Substitutions in an antibody Fv against an Enterobacterales immunity protein

The Fv covered a mostly helical face of an immunity protein from Enterobacterales, a surface where exposed hydrophobic side chains lay among arginines and glutamates, with a short stretch of strand at one edge.

Target sequence: MSIMEKIIQNETVEDVLLAFTPNTAYQGIERMYVRYRFNIVSNRELLFTYQRLIKEAKLAEDEKGHTLKGPNWKEPKFVTDKKYGVE

Starting Fv: VH: EVQLVQSGAEVKKPGESLKISCKGSGYTFTDYTIGWVRQMPGKGLEWMGIIYPEDSLERYSPSFQGQVTISADKSITTAYLQWSSLKASDTAMYYCARSRTYSLNIARHWGQGTLVTVSS VL: DIVMTQTPLSSPVTLGQPASISCRSSQSLVYNDEYTLLYWLQQRPGQPPRLLIYEASNRASGVPDRFSGSGAGTDFTLKISRVEAEDVGVYYCMQGLKFQETFGGGTKVEIK

In silico complex, binder last:
Amino acid sequence: MSIMEKIIQNETVEDVLLAFTPNTAYQGIERMYVRYRFNIVSNRELLFTYQRLIKEAKLAEDEKGHTLKGPNWKEPKFVTDKKYGVE
Amino acid sequence: EVQLVQSGAEVKKPGESLKISCKGSGYTFTDYTIGWVRQMPGKGLEWMGIIYPEDSLERYSPSFQGQVTISADKSITTAYLQWSSLKASDTAMYYCARSRTYSLNIARHWGQGTLVTVSS
Amino acid sequence: DIVMTQTPLSSPVTLGQPASISCRSSQSLVYNDEYTLLYWLQQRPGQPPRLLIYEASNRASGVPDRFSGSGAGTDFTLKISRVEAEDVGVYYCMQGLKFQETFGGGTKVEIK
Repeated sequence: MSIMEKIIQNETVEDVLLAFTPNTAYQGIERMYVRYRFNIVSNRELLFTYQRLIKEAKLAEDEKGHTLKGPNWKEPKFVTDKKYGVE
Repeated sequence: EVQLVQSGAEVKKPGESLKISCKGSGYTFTDYTIGWVRQMPGKGLEWMGIIYPEDSLERYSPSFQGQVTISADKSITTAYLQWSSLKASDTAMYYCARSRTYSLNIARHWGQGTLVTVSS
Repeated sequence: DIVMTQTPLSSPVTLGQPASISCRSSQSLVYNDEYTLLYWLQQRPGQPPRLLIYEASNRASGVPDRFSGSGAGTDFTLKISRVEAEDVGVYYCMQGLKFQETFGGGTKVEIK
């Protein structure tokens, strides 16, 4: 089981989005959920969690639709704690 | 500007194979999904499935699972819809659409359509 | 599957007069008590579909303000305040709550 699969299975959707979508395409994370936890995509939880994080200014988008850290962004605890051994 | 250009109309017989194409331009092809929509003559719209071009991960609506294959070649920014054995009931207009997300409800860029006619 | 039912099937309208299109879903389209996942598409003759309204009441970019969406739960309405010649076409509602998205049967708007 890959580290990404472990993270997708064990961490909250919010924390995964906060950790990985800044400076990447949202679609890259969506694709991992389609692969490992499809119900999160098919029930719209992933999409609407992402939109909520934008509304809460924890994430932001630039004019081209790329995801950035928002003013209220905070590093998720599993990243701070190095739970999976990577930065 | 974003463009999705589909291959031309097809006239086929039942049992023949077919592969139609949707070429994207004006954007980073692997940053978006491509979905396919069927419109039978005089009927409404039906989502068929979606593909992530970066790694060719595809998902199908239940009524189309096993009926068609969706694929992509990111090196030429092209997605495909194909049948191994066409039926007369496959006669329809087929659209490709681009979306940022798996959700097809925000697809804002559509191809011009490919008319497929299957008749004996 | 979430069944989407549109009425009327055809809506002949005098140019400059209003049109109203109804859509009913087989279950509530409210997500998380916050989002209403109902979408309206326009398909002009010979053209691909175009998004008009997202999340029940928000106009997509470039859509004229004569188009408005309303409704909640299971009952939704698209209104065109003053129909213009370019508004001729078929209008579809679509639910975005559950994969796979499903469409209403369409309502043809035409000038009488």

Nothing was measured in the lab, so every structure and every effect described here was computed. Binder residues are marked VH or VL and numbered sequentially along each chain, and residues without a chain label belong to the target.

1. VH Arg59Lys in CDR-H2, together with VL Tyr31Arg in CDR-L1, left predicted binding about unchanged. VH Lys59 lost the hydrogen bond to the Val34 backbone but lay against Val34 and Phe38. VL Arg31 stayed on Phe48 and exchanged packing against Arg44 for a hydrogen bond to the Asn43 backbone. Gains may have balanced losses, and the starting design was retained.

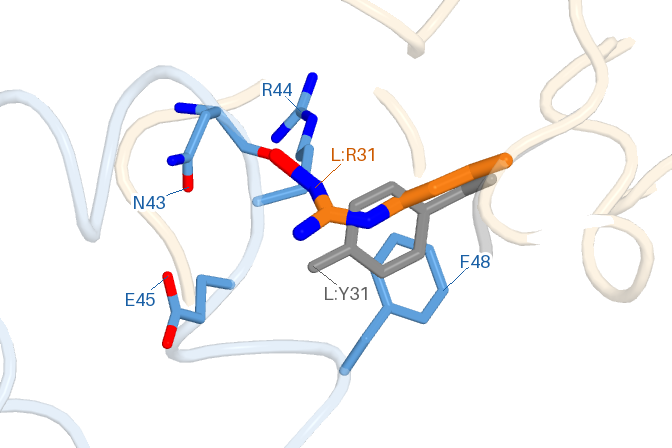
VL Tyr31Arg, with the old side chain in gray, the new one in orange, and target Asn43, Arg44, Glu45 and Phe48 in blue. Throughout, dashed lines are the polar contacts of just the one model drawn; some don't hold up in repeat predictions, and the text doesn't count them.

2. VH Arg100Lys in CDR-H3 made no real difference to predicted affinity and was not kept. A salt bridge to Glu61 gave way to a hydrogen bond with the Gly65 backbone, apparently an even trade at the strand edge.

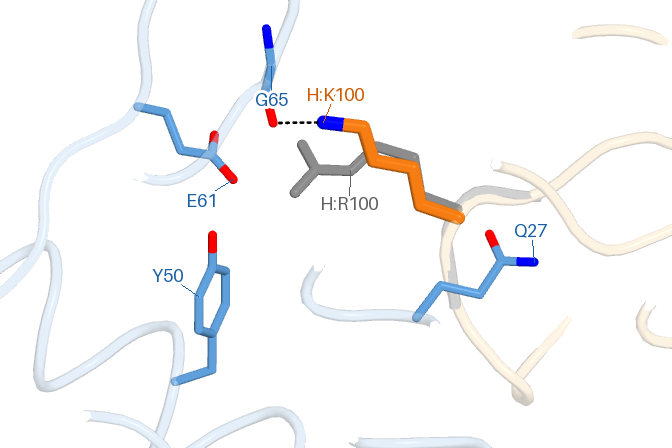
VH Arg100Lys beside target Gln27, Tyr50, Glu61 and Gly65.

3. With VL Leu97Ser in CDR-L3, predicted binding stayed level. The leucine only grazed Ser42 and Arg44, and the serine was similarly peripheral, which may explain the tolerance. VH Tyr102 also slipped off Phe38 and Val41 at no evident cost. The starting design remained the best design so far.

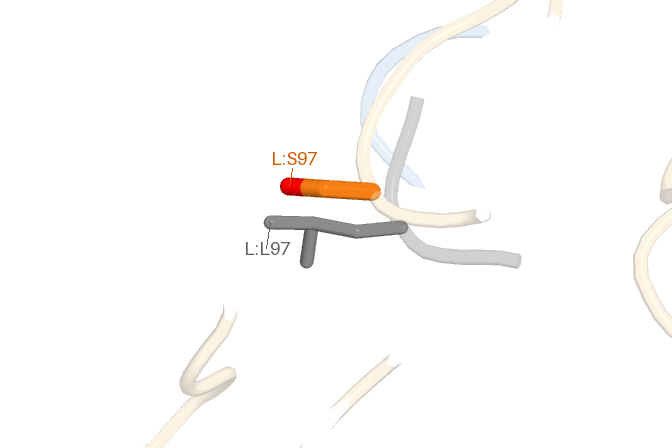
VL Leu97Ser, with no target residue near enough to be drawn.

4. VH Tyr102Phe in CDR-H3 raised predicted affinity. Both rings rested on Phe38 and Val41, and the backbone hydrogen bond to Glu30 survived, but the phenylalanine packed against Val34 in place of Glu30. Removing the hydroxyl probably suited this hydrophobic patch. Elsewhere, the VL Lys98 backbone gained a hydrogen bond to Arg44, and VL Glu34 lost its salt bridge to Lys55. This variant became the best design so far.

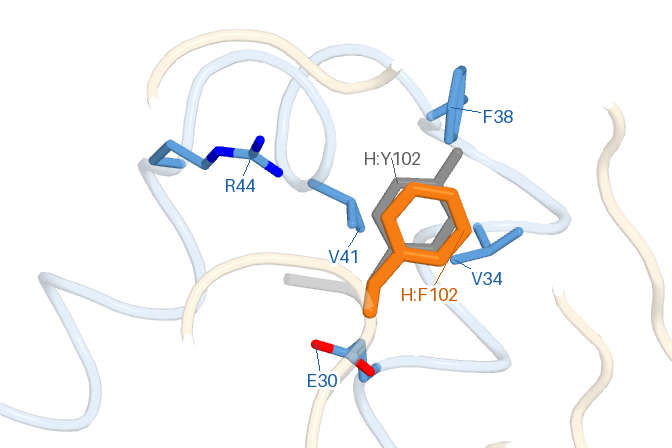
VH Tyr102Phe among target Glu30, Val34, Phe38 and Val41.

5. VH Arg100Lys, now on the VH Phe102 background, left predicted binding essentially unchanged. Here the arginine had bonded to Gln27, Glu61 and Gly65, whereas the lysine made only glancing contacts, and the salt bridge from VL Glu34 to Lys55 returned. The arginine's polar network therefore seemed dispensable, but the variant was not adopted.

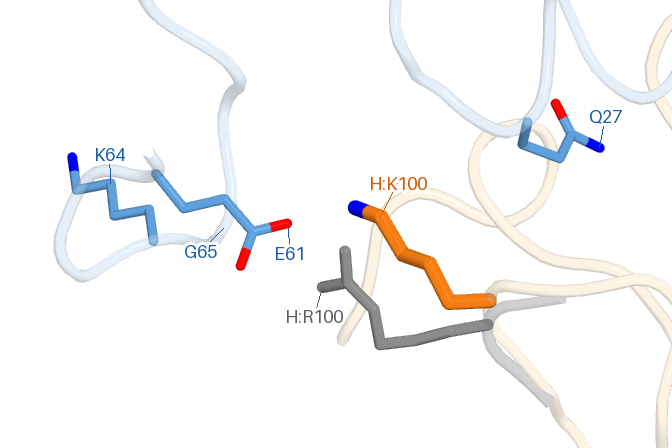
VH Arg100Lys near target Gln27, Glu61, Lys64 and Gly65.

6. Pairing VH Asp55Trp in CDR-H2 with VL Phe99Leu in CDR-L3 made the Fv less likely to bind, by the model. The tryptophan lay across Gln27, Gly28 and Arg31 but could not replace the aspartate's salt bridges to Arg31 and Arg35, and neighbouring CDR-H2 contacts loosened. VL Leu99 still touched Phe38 and Ser42 and added a backbone hydrogen bond to the latter. The lost charge was thus the likelier cause, though it was not tested alone. Both substitutions were dropped.

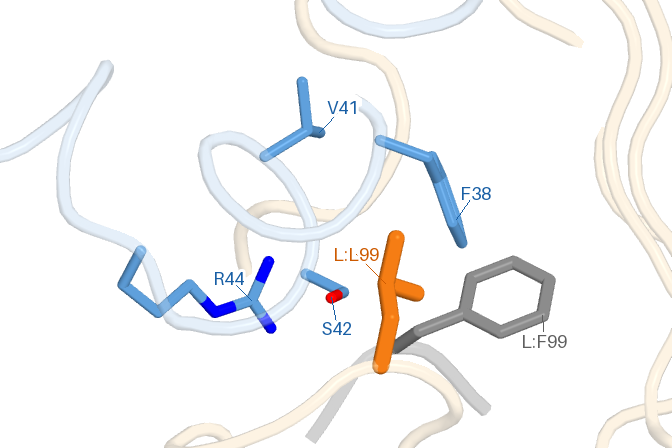
VL Phe99Leu with target Phe38, Val41, Ser42 and Arg44.

7. Predicted affinity fell sharply with VH Tyr52Lys and VH Leu57Tyr in CDR-H2 plus VH Leu104Arg in CDR-H3. VH Tyr52 had hydrogen-bonded to Glu30 and, with VH Leu57, covered Arg31 and Val34, while VH Leu104 had no consistent contact. The variant could not be placed reliably on the target, so its contacts were unknown, and it was discarded. Putting a positive charge where a ring had lain against Arg31 was one plausible cause.

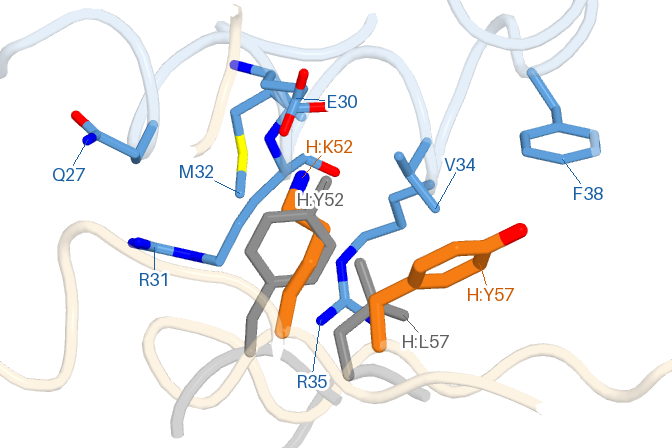
VH Leu57Tyr and VH Tyr52Lys, laid onto the earlier design's pose, with target Glu30, Arg31, Val34 and Arg35.

8. VL Tyr31Ile with VL Phe99Tyr reduced predicted binding and was set aside. VL Ile31 reached Phe48 but no longer Arg44, and VH Tyr52 lost touch with Val34. VL Tyr99 preserved the packing on Phe38 and Ser42 and added a backbone hydrogen bond to Ser42. The smaller isoleucine may have covered its site less well, but either substitution could have been responsible.

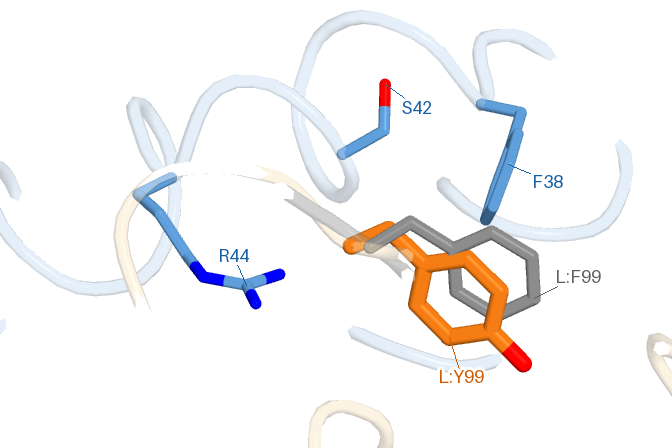
VL Phe99Tyr next to target Phe38, Ser42 and Arg44.

9. When VH Arg100Asn and VH Ser103Tyr in CDR-H3 were combined with VL Phe99Lys, the modelled interface deteriorated. VH Tyr103 reached Val41, Arg44 and Leu47, where the serine had only brushed Arg44. However, VH Asn100 lost the arginine's polar bonds, VL Lys99 left Phe38 and Ser42, and Arg44 lost its bonds to VL Lys98 and VL Glu101. Since the VH Arg100 network had seemed dispensable, the VL losses were the more suspect. Nothing was carried forward.

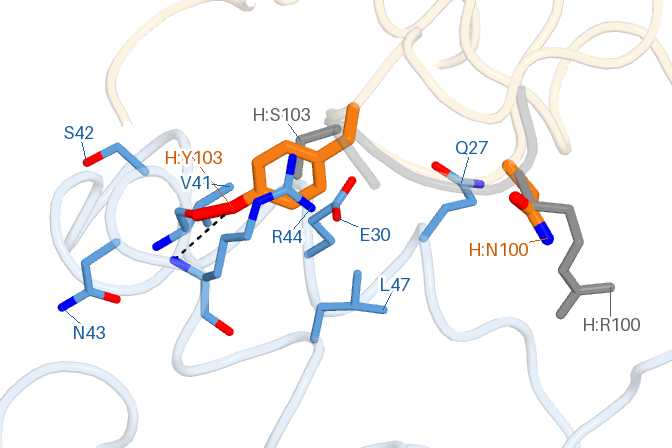
VH Ser103Tyr and VH Arg100Asn with target Gln27, Val41, Arg44 and Leu47.

10. VH Arg59Gly left the Fv about as likely to bind, by the model, and was not retained. Glycine gave up both the hydrogen bond and the packing at Val34, and some other VH contacts lapsed, while VL Glu34 regained Lys55. The arginine probably contributed little overall, perhaps because its charge sat near Arg35.

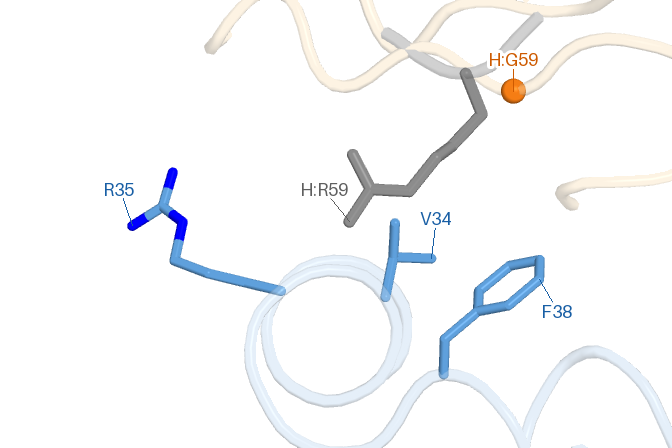
VH Arg59Gly facing target Val34, Arg35 and Phe38.

11. VL Tyr31Glu alone lowered predicted affinity and was rejected. The glutamate kept Phe48 but lost the packing on Arg44. Farther away, VH Ser103 gained hydrogen bonds to Tyr26 and Glu30, while VH Arg100 let go of Glu61 and Gly65. Arginine at VL position 31 had also lost the Arg44 packing in variant 1 without a net penalty, so the trouble may have been the negative charge near Glu45.

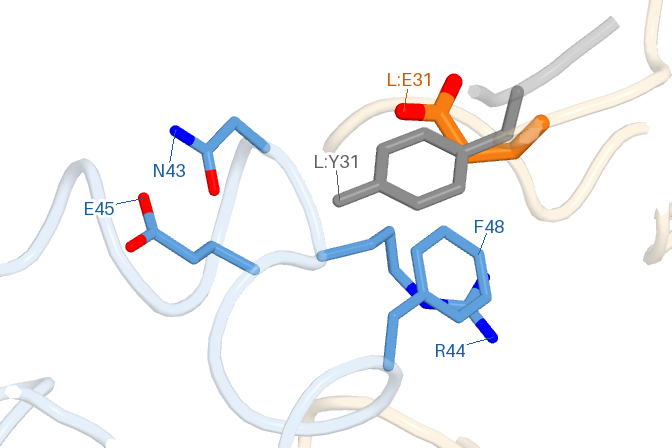
VL Tyr31Glu alongside target Asn43, Arg44, Glu45 and Phe48.

12. VH Thr33Ile in CDR-H1, with VH Arg100Lys and VH Thr101His in CDR-H3, improved predicted binding. VH His101 kept the threonine's contact with Tyr26 and extended to Leu47. VH Ile33, at a previously unengaged position, merely skimmed Gln27, as did VH Lys100, and VL Glu34 paired with Lys55 again. The lysine had been neutral alone, so the histidine's broader packing was a reasonable but unproven explanation. All three substitutions entered the best design so far.

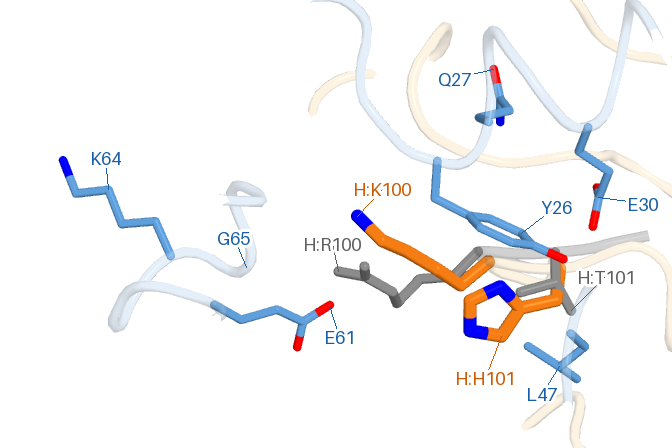
VH Arg100Lys and VH Thr101His with target Tyr26, Gln27, Leu47 and Glu61.

13. VH Asp55Glu, plus VL Tyr35Leu in CDR-L1, caused a large fall in predicted affinity. The longer acid held its salt bridge to Arg31 but lost Arg35, and packing by VH Tyr52, VH Glu54 and VH Leu57 thinned. VL Leu35 still met Phe48, though without an aromatic ring. The exact reach of the aspartate, the ring against Phe48, or both may have mattered. Neither substitution was kept.

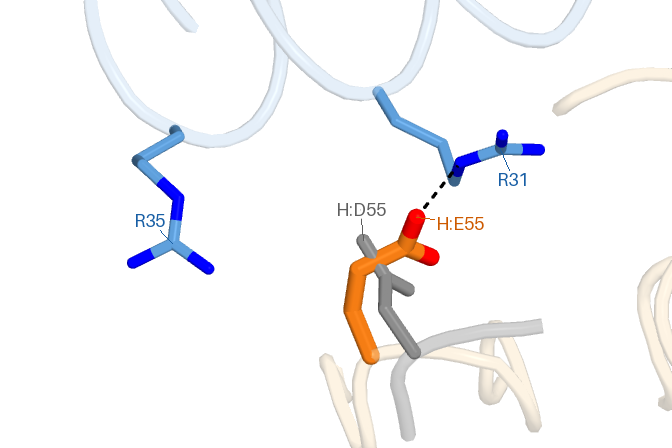
VH Asp55Glu opposite target Arg31 and Arg35.

14. The modelled interface deteriorated badly with VH Tyr52Ala, VH Arg59Ser and the CDR-L3 substitution VL Gly96Ala. The tyrosine had spanned Gln27, Glu30, Arg31 and Val34, whereas VH Ala52 scarcely reached Arg31. VH Ser59 made only faint contacts, VH Phe102 came off Phe38, and VL Ala96 preserved the backbone hydrogen bond to Arg44. Because glycine had been tolerated at VH position 59, the missing tyrosine was the most likely cause. The variant was dropped.

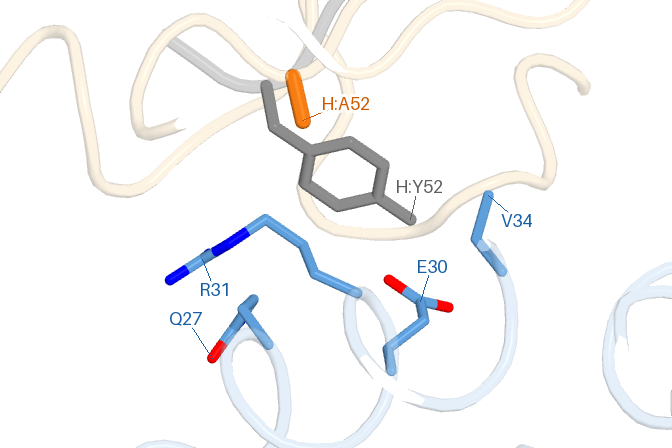
VH Tyr52Ala against target Gln27, Glu30, Arg31 and Val34.

15. VH Arg59Leu with VL Phe99Ile made the Fv more likely to bind, by the model, and both were carried forward. VH Leu59 retained packing on Val34 and VL Ile99 on Ser42, but each lost a hydrogen bond and its contact with Phe38. Among other shifts, VH Lys100 formed a salt bridge with Glu61 and VH Asp31 settled against Ala25. Compact nonpolar side chains may have fitted better here, but the contacts did not clearly explain the gain.

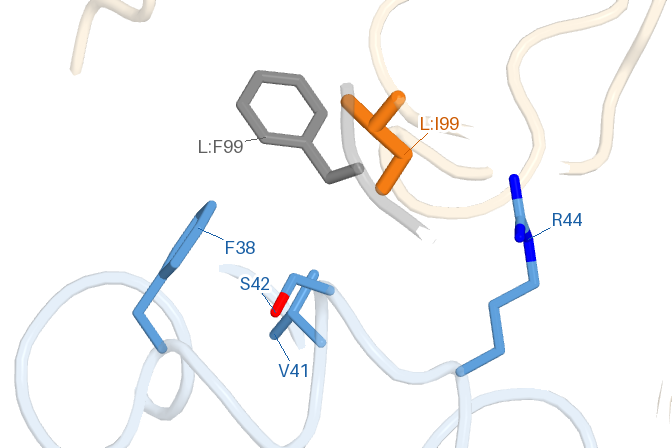
VL Phe99Ile beside target Phe38, Val41, Ser42 and Arg44.

16. After VH Phe102Arg and VH Ser103Trp, predicted binding was much the same. VH Arg102 kept the backbone hydrogen bond to Glu30 and packed on Val41 instead of Phe38. VH Trp103 gave up the serine's hydrogen bonds to Glu30 and Arg44, bonded to the Val41 backbone, and spread over Ser42, Arg44 and Leu47. Its added surface may have offset the losses, and the pair was not adopted.

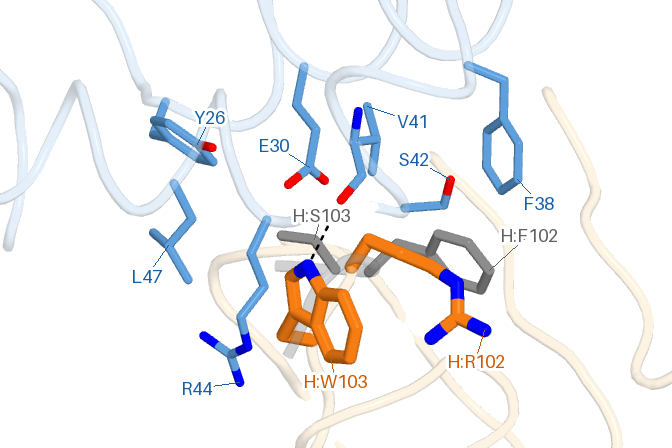
VH Ser103Trp and VH Phe102Arg amid target Glu30, Phe38, Val41, Arg44 and Leu47.

The best design overall was variant 15, with predicted binding far better than at the start. It carried VH Thr33Ile, VH Arg59Leu, VH Arg100Lys, VH Thr101His, VH Tyr102Phe and VL Phe99Ile.

Final Fv: VH: EVQLVQSGAEVKKPGESLKISCKGSGYTFTDYIIGWVRQMPGKGLEWMGIIYPEDSLELYSPSFQGQVTISADKSITTAYLQWSSLKASDTAMYYCARSKHFSLNIARHWGQGTLVTVSS VL: DIVMTQTPLSSPVTLGQPASISCRSSQSLVYNDEYTLLYWLQQRPGQPPRLLIYEASNRASGVPDRFSGSGAGTDFTLKISRVEAEDVGVYYCMQGLKIQETFGGGTKVEIK

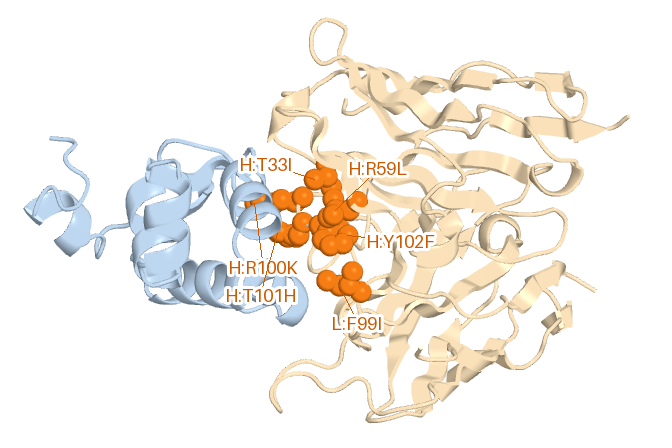
The whole final complex, with the target in pale blue, the Fv in pale orange and the side chains that differ from the start as orange spheres.

Against the helix bearing Glu30, Arg31, Val34 and Arg35, the predictions favored a CDR-H2 with a hydrogen-bonding ring at VH Tyr52, a short acid at VH Asp55, and aliphatic packing from VH Leu57 and VH Leu59. In CDR-H3 they favored VH Phe102 over tyrosine beside Phe38, the only gain traced to a single substitution. VH His101 against Tyr26 and Leu47, and VL Ile99 against Ser42, were favored as parts of combinations. The preferred models also held Phe48 with the rings of VL Tyr31 and VL Tyr35, and Arg44 with VL Glu101 and the CDR-L3 backbone. VH positions 59 and 100 and VL position 97 tolerated change.

The predictions disfavored glutamate at VL position 31. Less directly, since the evidence came from combined substitutions, they also argued against replacing VH Tyr52 or VH Asp55, swapping the CDR-L1 tyrosines for aliphatic residues, or putting lysine at VL position 99.